# Designing a minibinder against a DUF402 domain-containing protein

The target is a DUF402 domain-containing protein from Nocardioides, and the sequence used may cover just one domain of it. Its site centres on an exposed β-strand, where acidic side chains lie among aromatic and aliphatic ones. All structures and binding effects here are predicted by computation, and none is measured in a laboratory.

Target sequence: MSRRSAMMMEPGTRMTLMCYTDTHGYGWQHVDLFVHDASGHELDWVHWEVSGDGPEIADRVTSRVEPSLRRTSEWRHAVSASGMDYWTADASWEDA

Starting binder, 82 residues: MSVLERFKRVIYEIIEENKGTFKRQSDFSFIEREVRKRLGISVIRLRVRRKGGIITLTLTVDDDGEEYEVELILDKDFNLLN

Folding the sequences together gives this model.
Amino acid sequence: MSRRSAMMMEPGTRMTLMCYTDTHGYGWQHVDLFVHDASGHELDWVHWEVSGDGPEIADRVTSRVEPSLRRTSEWRHAVSASGMDYWTADASWEDA
Amino acid sequence: MSVLERFKRVIYEIIEENKGTFKRQSDFSFIEREVRKRLGISVIRLRVRRKGGIITLTLTVDDDGEEYEVELILDKDFNLLN
């Protein structure tokens, strides 16, 4: 994962984490990681299953699944057009 | 056909039926919903990577306790390359 960070540290690359409330109660939620270049082109998108809603669980699972990934901003809360609560935050790879 | 080949076939059918709707990488979450619906299996992880005009779609799925990793390599027009 350190090699990934070094290879992906081109100027202007943006990484965003996103997590959600499971409004339907299915017991399967995800954390999304979005990676864009300086021009806004989508480079990578990964999401992985988490065991619960919201930012606290998202941070815990993310640190286990991707230990080299660091959240670099506060979680920002929003509500989707369909009424779903979600949060976004900035991220970066921890080492080169 | 193998289980893995069947999963890949169904995933590509979803893509073929919905070409033009995948503008952003997060639009591929539609595939996750359709896979659950058509195959009755869980999707644990989904990755969409774009590099050099190639789209790599990787799903990790669980079918009754058996995990499978399905990889589709697509060109920019969504033709299957593998």

The binder's first strand runs antiparallel to the target's, with backbone hydrogen bonds from binder I44, L46, V48 and R50 to target E49, H47, W45 and L43, respectively. Binder R45 and R47 form salt bridges with target E66 and D44, and the binder's second helix lies alongside. Each trial is compared with the parent, the best design so far. Edits always refer to binder residues.

Trial 1. Q25→R, in the second helix, is predicted to diminish binding. The parent's glutamine lies against target E42, D44 and W45, with a backbone-mediated hydrogen bond to E42. Arginine might seem suited to these acidic neighbours, but the variant cannot be placed reliably, so its contacts are unknown.

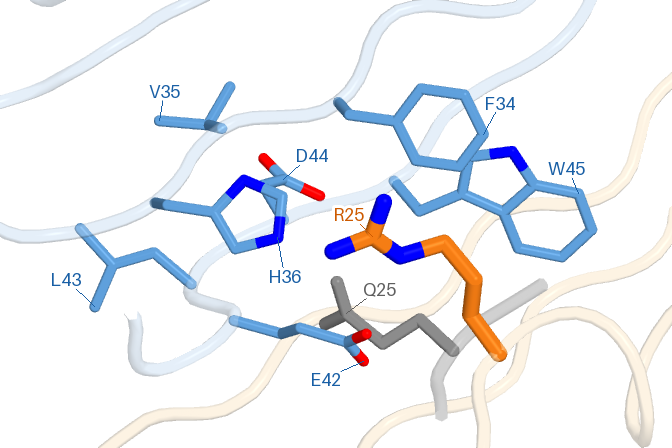
Q25→R laid onto the parent's pose near target E42, D44 and W45, with the old side chain gray, the new one orange and target residues blue. In every panel, a dashed line is a polar contact in that particular model; the description keeps to bonds found in a majority of the models.

Trial 2. Q25→R and E32→F in the second helix, with L46→A in the first strand, are expected to reduce affinity. Binder E32 hydrogen-bonds to target H47, which phenylalanine cannot do, and L46 rests on target W45, which alanine may not reach. The pose is uncertain, and the edits' shares cannot be separated.

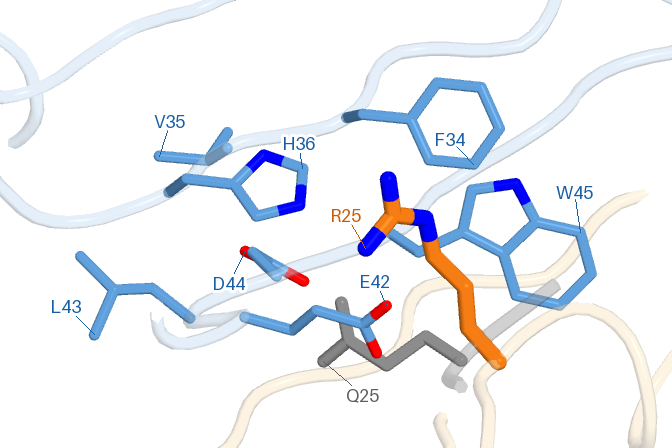
Q25→R overlaid on the parent's pose, near target E42, D44 and W45.

Trial 3. For F7→Y in the first helix, R24→Q in a loop and Q25→R, the predicted effect is negative. Binder F7 has no lasting target contact, while R24 forms a salt bridge with target E42 that neutral glutamine cannot keep. That loss may matter, but no dependable pose emerges, and Q25→R is already unfavorable alone.

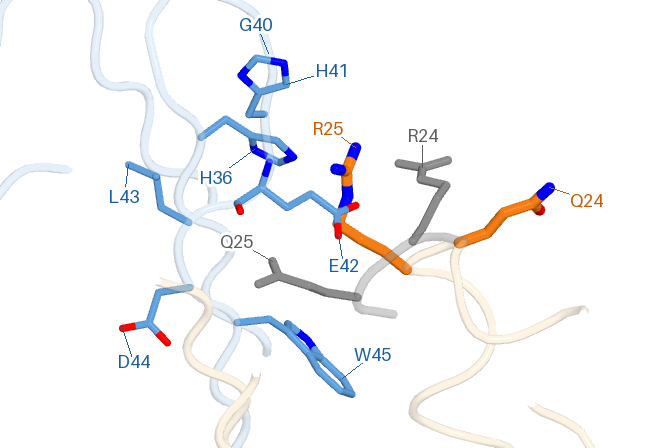
Q25→R and R24→Q overlaid on the parent's pose, near target H41, E42 and D44.

Trial 4. With R36→A in the second helix and R47→L and R49→E in the first strand, predicted affinity is lower. Binder R36 only grazes target W28, but R47 and R49 both meet target D44. Removing their positive charges and adding a negative one plausibly disfavors that aspartate, though the binder's placement is unresolved.

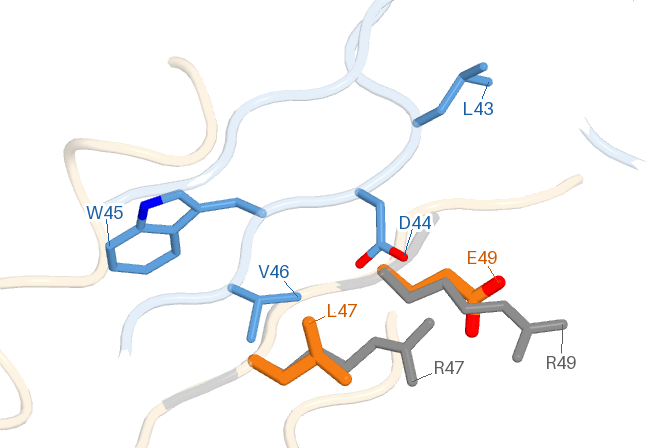
R47→L and R49→E overlaid on the parent's pose, near target D44 and V46.

Trial 5. Q25→R with L46→A is predicted to diminish binding. Both original side chains touch target W45, so the pair may disturb the seating around that ring. No trustworthy pose is available to check this.

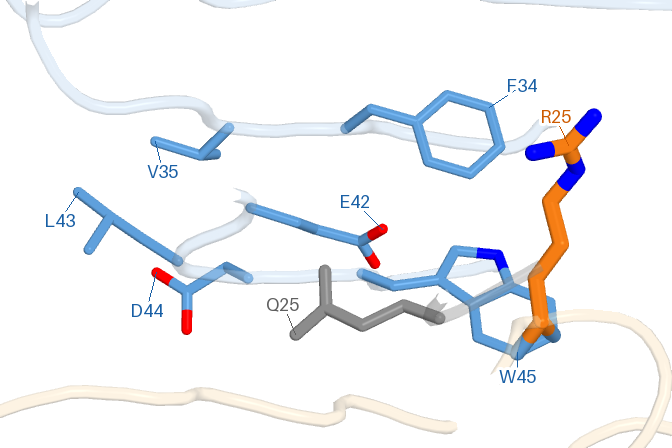
Q25→R near target E42, D44 and W45.

Trial 6. E32→F alone leaves predicted affinity about the same. A ring might compensate for the glutamate's hydrogen bond by lying against target H47, but the pose is too uncertain to tell. The parent stays.

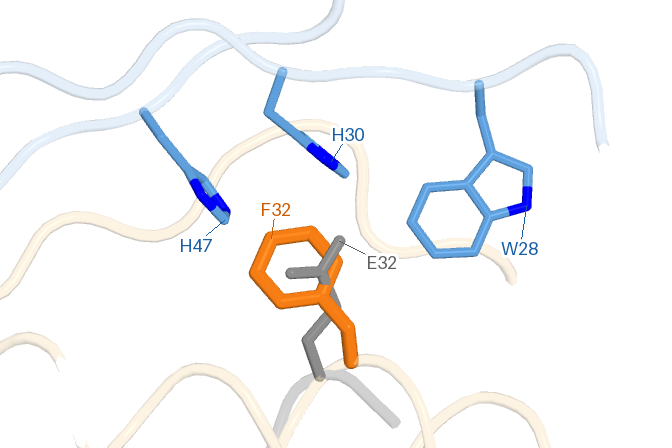
E32→F overlaid on the parent's pose, near target W28, H30 and H47.

Trial 7. L46→A alone is expected to reduce affinity. Leucine bonds to target H47 through its backbone and covers target W45 with its side chain. Alanine could keep the bond but offers less nonpolar surface, a possible cost in this parent. Its actual placement is uncertain.

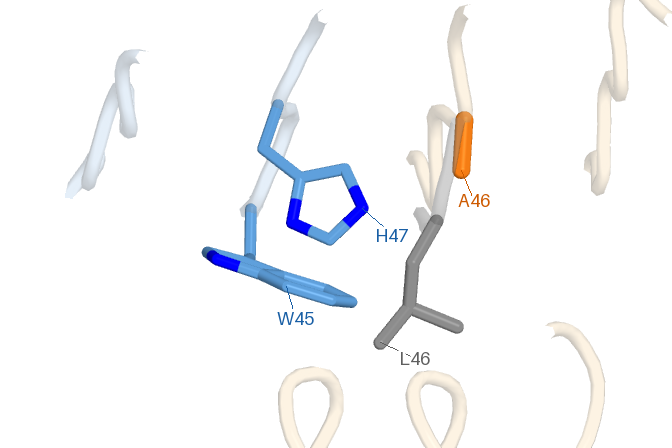
L46→A beside target W45 and H47.

Trial 8. The predicted effect of L46→Q is negative. Glutamine is similar to leucine in size but brings a polar amide, which may be a poorer partner for target W45. The model settles on no reliable pose.

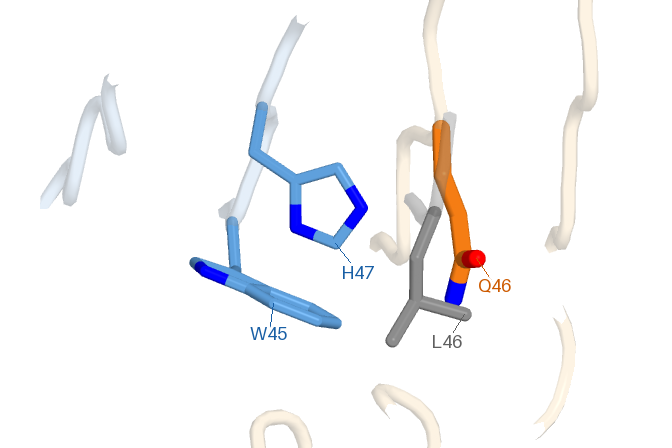
L46→Q beside target W45 and H47.

Trial 9. R47→E and V48→L, neighbours in the first strand, are predicted to diminish binding. The first replaces the salt-bridge partner of target D44 with a like charge, and the second enlarges a side chain resting on target W45. Repulsion or crowding could be responsible, and the pose is undetermined.

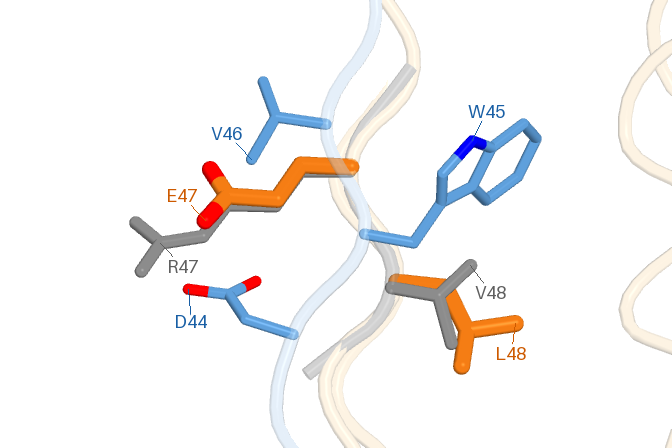
V48→L and R47→E overlaid on the parent's pose, near target D44, W45 and V46.

Trial 10. With L46→R, predicted affinity is lower. A long, charged side chain may fit poorly where leucine meets target W45, although the new contacts cannot be established. The starting design is still the parent.

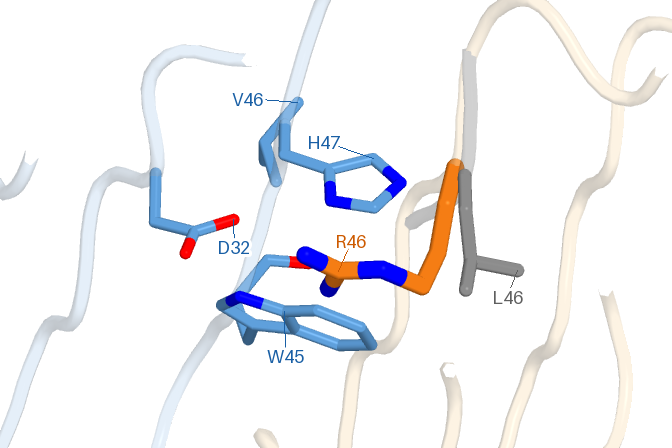
L46→R overlaid on the parent's pose, near target D32, W45 and H47.

Trial 11. Q25→R, together with R47→W and R50→K in the first strand, is predicted to boost binding greatly. Binder W47 trades arginine's salt bridge for a hydrogen bond to target D44, keeps contact with target V46 and reaches target W93. An indole suits this mixed patch because it combines a broad nonpolar face with a hydrogen-bond donor. Binder R25 touches target F34 and W45 and forms a salt bridge with target E42, while K50 keeps the backbone bond to target L43.

The pose also shifts: binder I44 loses its backbone bond to target E49 and meets target V65, and binder E32 comes near the like-charged E49. This trial alone cannot divide the credit. All three edits are carried forward.

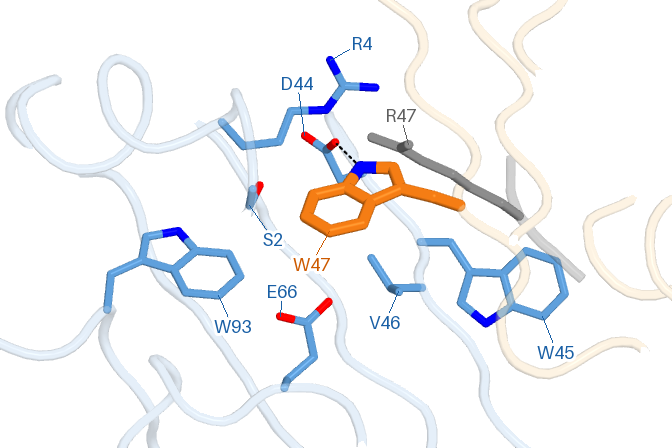
R47→W among target D44, V46, E66 and W93.

Trial 12. E32→F on this new parent is expected to leave affinity essentially unchanged. Phenylalanine lies against target H47 and E49, removing the like-charge pairing with E49 but also the hydrogen bond to H47. The gain and loss may cancel, and the edit is not kept.

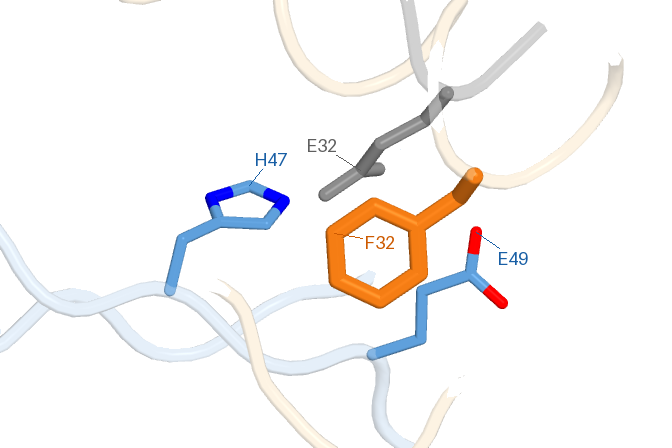
E32→F beside target H47 and E49.

Trial 13. For W47→R, the predicted effect is strongly negative. The ring that spans target D44, V46 and W93 is gone, and a well-defined pose goes with it. This single reversal identifies tryptophan as a major contributor to trial 11, and suggests that covering the patch matters more than offering D44 a positive charge.

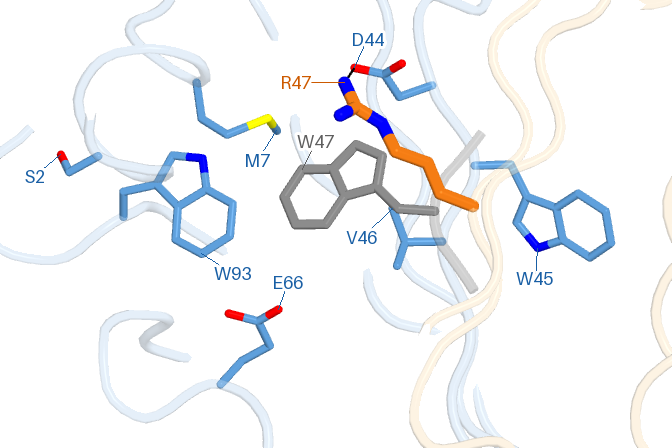
W47→R among target D44, V46 and W93.

Trial 14. R25→I makes little difference to predicted affinity. Isoleucine gives up the salt bridge with target E42 but lies against E42, D44 and W45, with a backbone-mediated hydrogen bond to E42, much as the original glutamine does. Binder S26 gains contact with target W45, while I44 leaves target V65. A charge at position 25 appears dispensable here, but the parent retains R25.

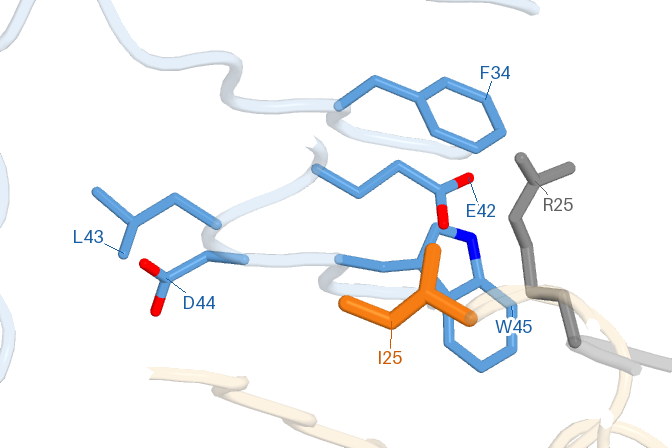
R25→I near target F34, E42 and W45.

Trial 15. R25→P with W47→R is expected to reduce affinity sharply. Proline cannot form the salt bridge with target E42, and the tryptophan's contacts with target D44, V46 and W93 cannot be assumed for arginine, as the pose is unreliable. Since W47→R alone causes a large predicted drop, little can be learned about proline.

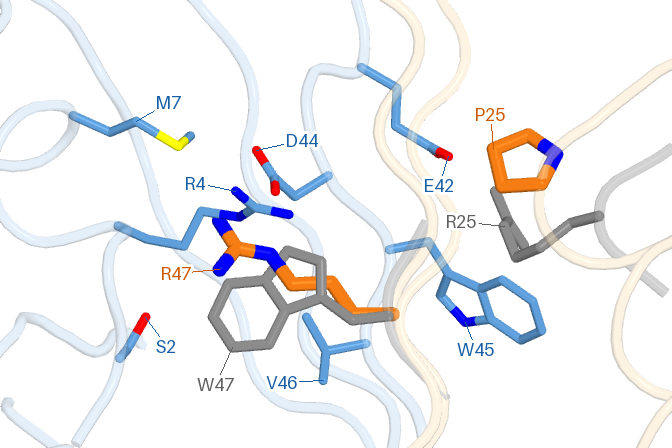
W47→R and R25→P overlaid on the parent's pose, near target E42, D44, W45 and V46.

Trial 16. L46→A on the current parent is predicted to boost binding. Alanine keeps the backbone bond to target H47 and now sits against that residue, giving up leucine's contact with target W45. The contrast with trial 7 suggests that, once binder W47 anchors the strand, a smaller neighbour lets it settle more comfortably. A46 joins the parent.

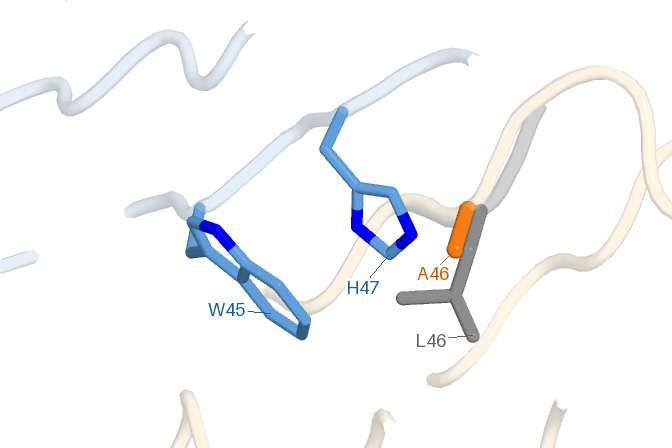
L46→A next to target W45 and H47.

Trial 17. With W47→R and Y68→K, in the third strand, predicted affinity is much lower. Binder Y68 has no persistent target contact, and the variant has no dependable pose. Losing tryptophan's hold on target D44, V46 and W93 is probably explanation enough, given trial 13.

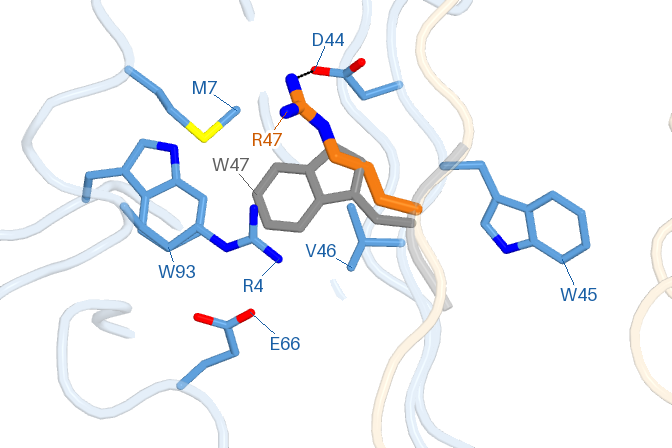
W47→R near target D44, V46, E66 and W93.

Trial 18. E32→F, now alongside A46, is predicted to diminish binding severely. The glutamate's hydrogen bond and close contact with target H47 disappear, and the phenylalanine only brushes target W28 and W45. Binder I44 regains its backbone bond to target E49, but R45 loses contact with target V46. The ring apparently finds no seat that repays these losses.

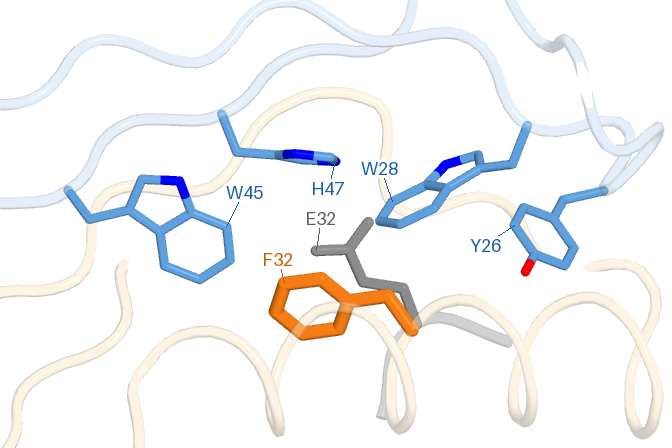
E32→F near target W28, W45 and H47.

Trial 19. E16→K in the first helix, combined with E32→F, is expected to enhance affinity. Here binder F32 lies against target H47 and E49. Binder R25 leaves its salt bridge with target E42, hydrogen-bonds to target Y20 and touches target W28, while binder V48 loses side-chain contact with target W45. Only K16 separates this variant from trial 18, yet position 16 makes no steady target contact before or after, so contacts do not explain its role. A more positive charge facing an acidic target is one possibility. Both edits are kept.

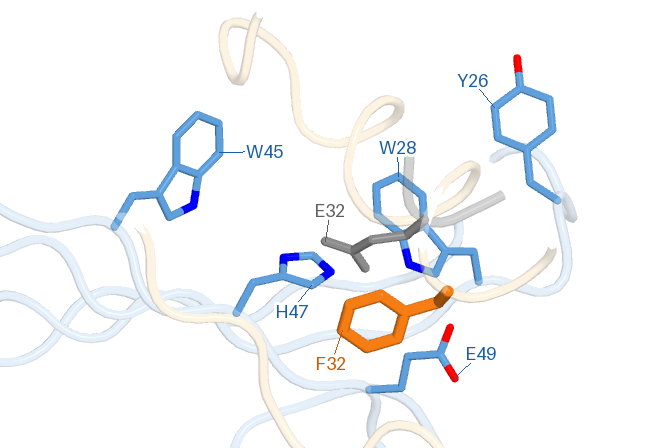
E32→F near target W28, H47 and E49.

The design from trial 19 is the best overall. It carries E16→K, Q25→R, E32→F, L46→A, R47→W and R50→K. Its predicted affinity is much higher than that of the start, and its interface is modelled with confidence.

Final binder: MSVLERFKRVIYEIIKENKGTFKRRSDFSFIFREVRKRLGISVIRAWVRKKGGIITLTLTVDDDGEEYEVELILDKDFNLLN

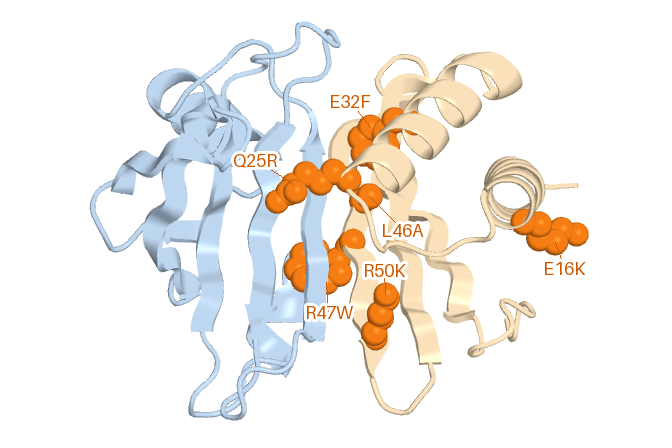
The whole final complex, with the target pale blue, the binder pale orange and the side chains that differ from the start as orange spheres.

The predictions favor a binder strand that pairs through positions 46, 48 and 50 with target H47, W45 and L43. The clearest side-chain preference is tryptophan at binder position 47, covering target V46 and W93 while hydrogen-bonding to D44. With that anchor present, alanine is favored over leucine at position 46. Binder R45 and R49 form salt bridges with target E66 and D44, and I44 contacts target V65, though none of these is tested alone.

From the second helix, the final model places binder R25 among target Y20, W28, H30 and W45, with a salt bridge to target D32, although isoleucine does about as well in an earlier parent. Binder F28 and F32 supply aromatic surface around target H47, and binder R36 pairs with target E49. Phenylalanine at 32 is favored only together with K16.

The predictions argue against returning position 47 to arginine and, in the starting design, against glutamine or arginine at 46. They also suggest caution with acidic side chains facing target D44. Edits at 25, 32 and 46 change their predicted effect with the parent, so each needs judging in the design that will carry it.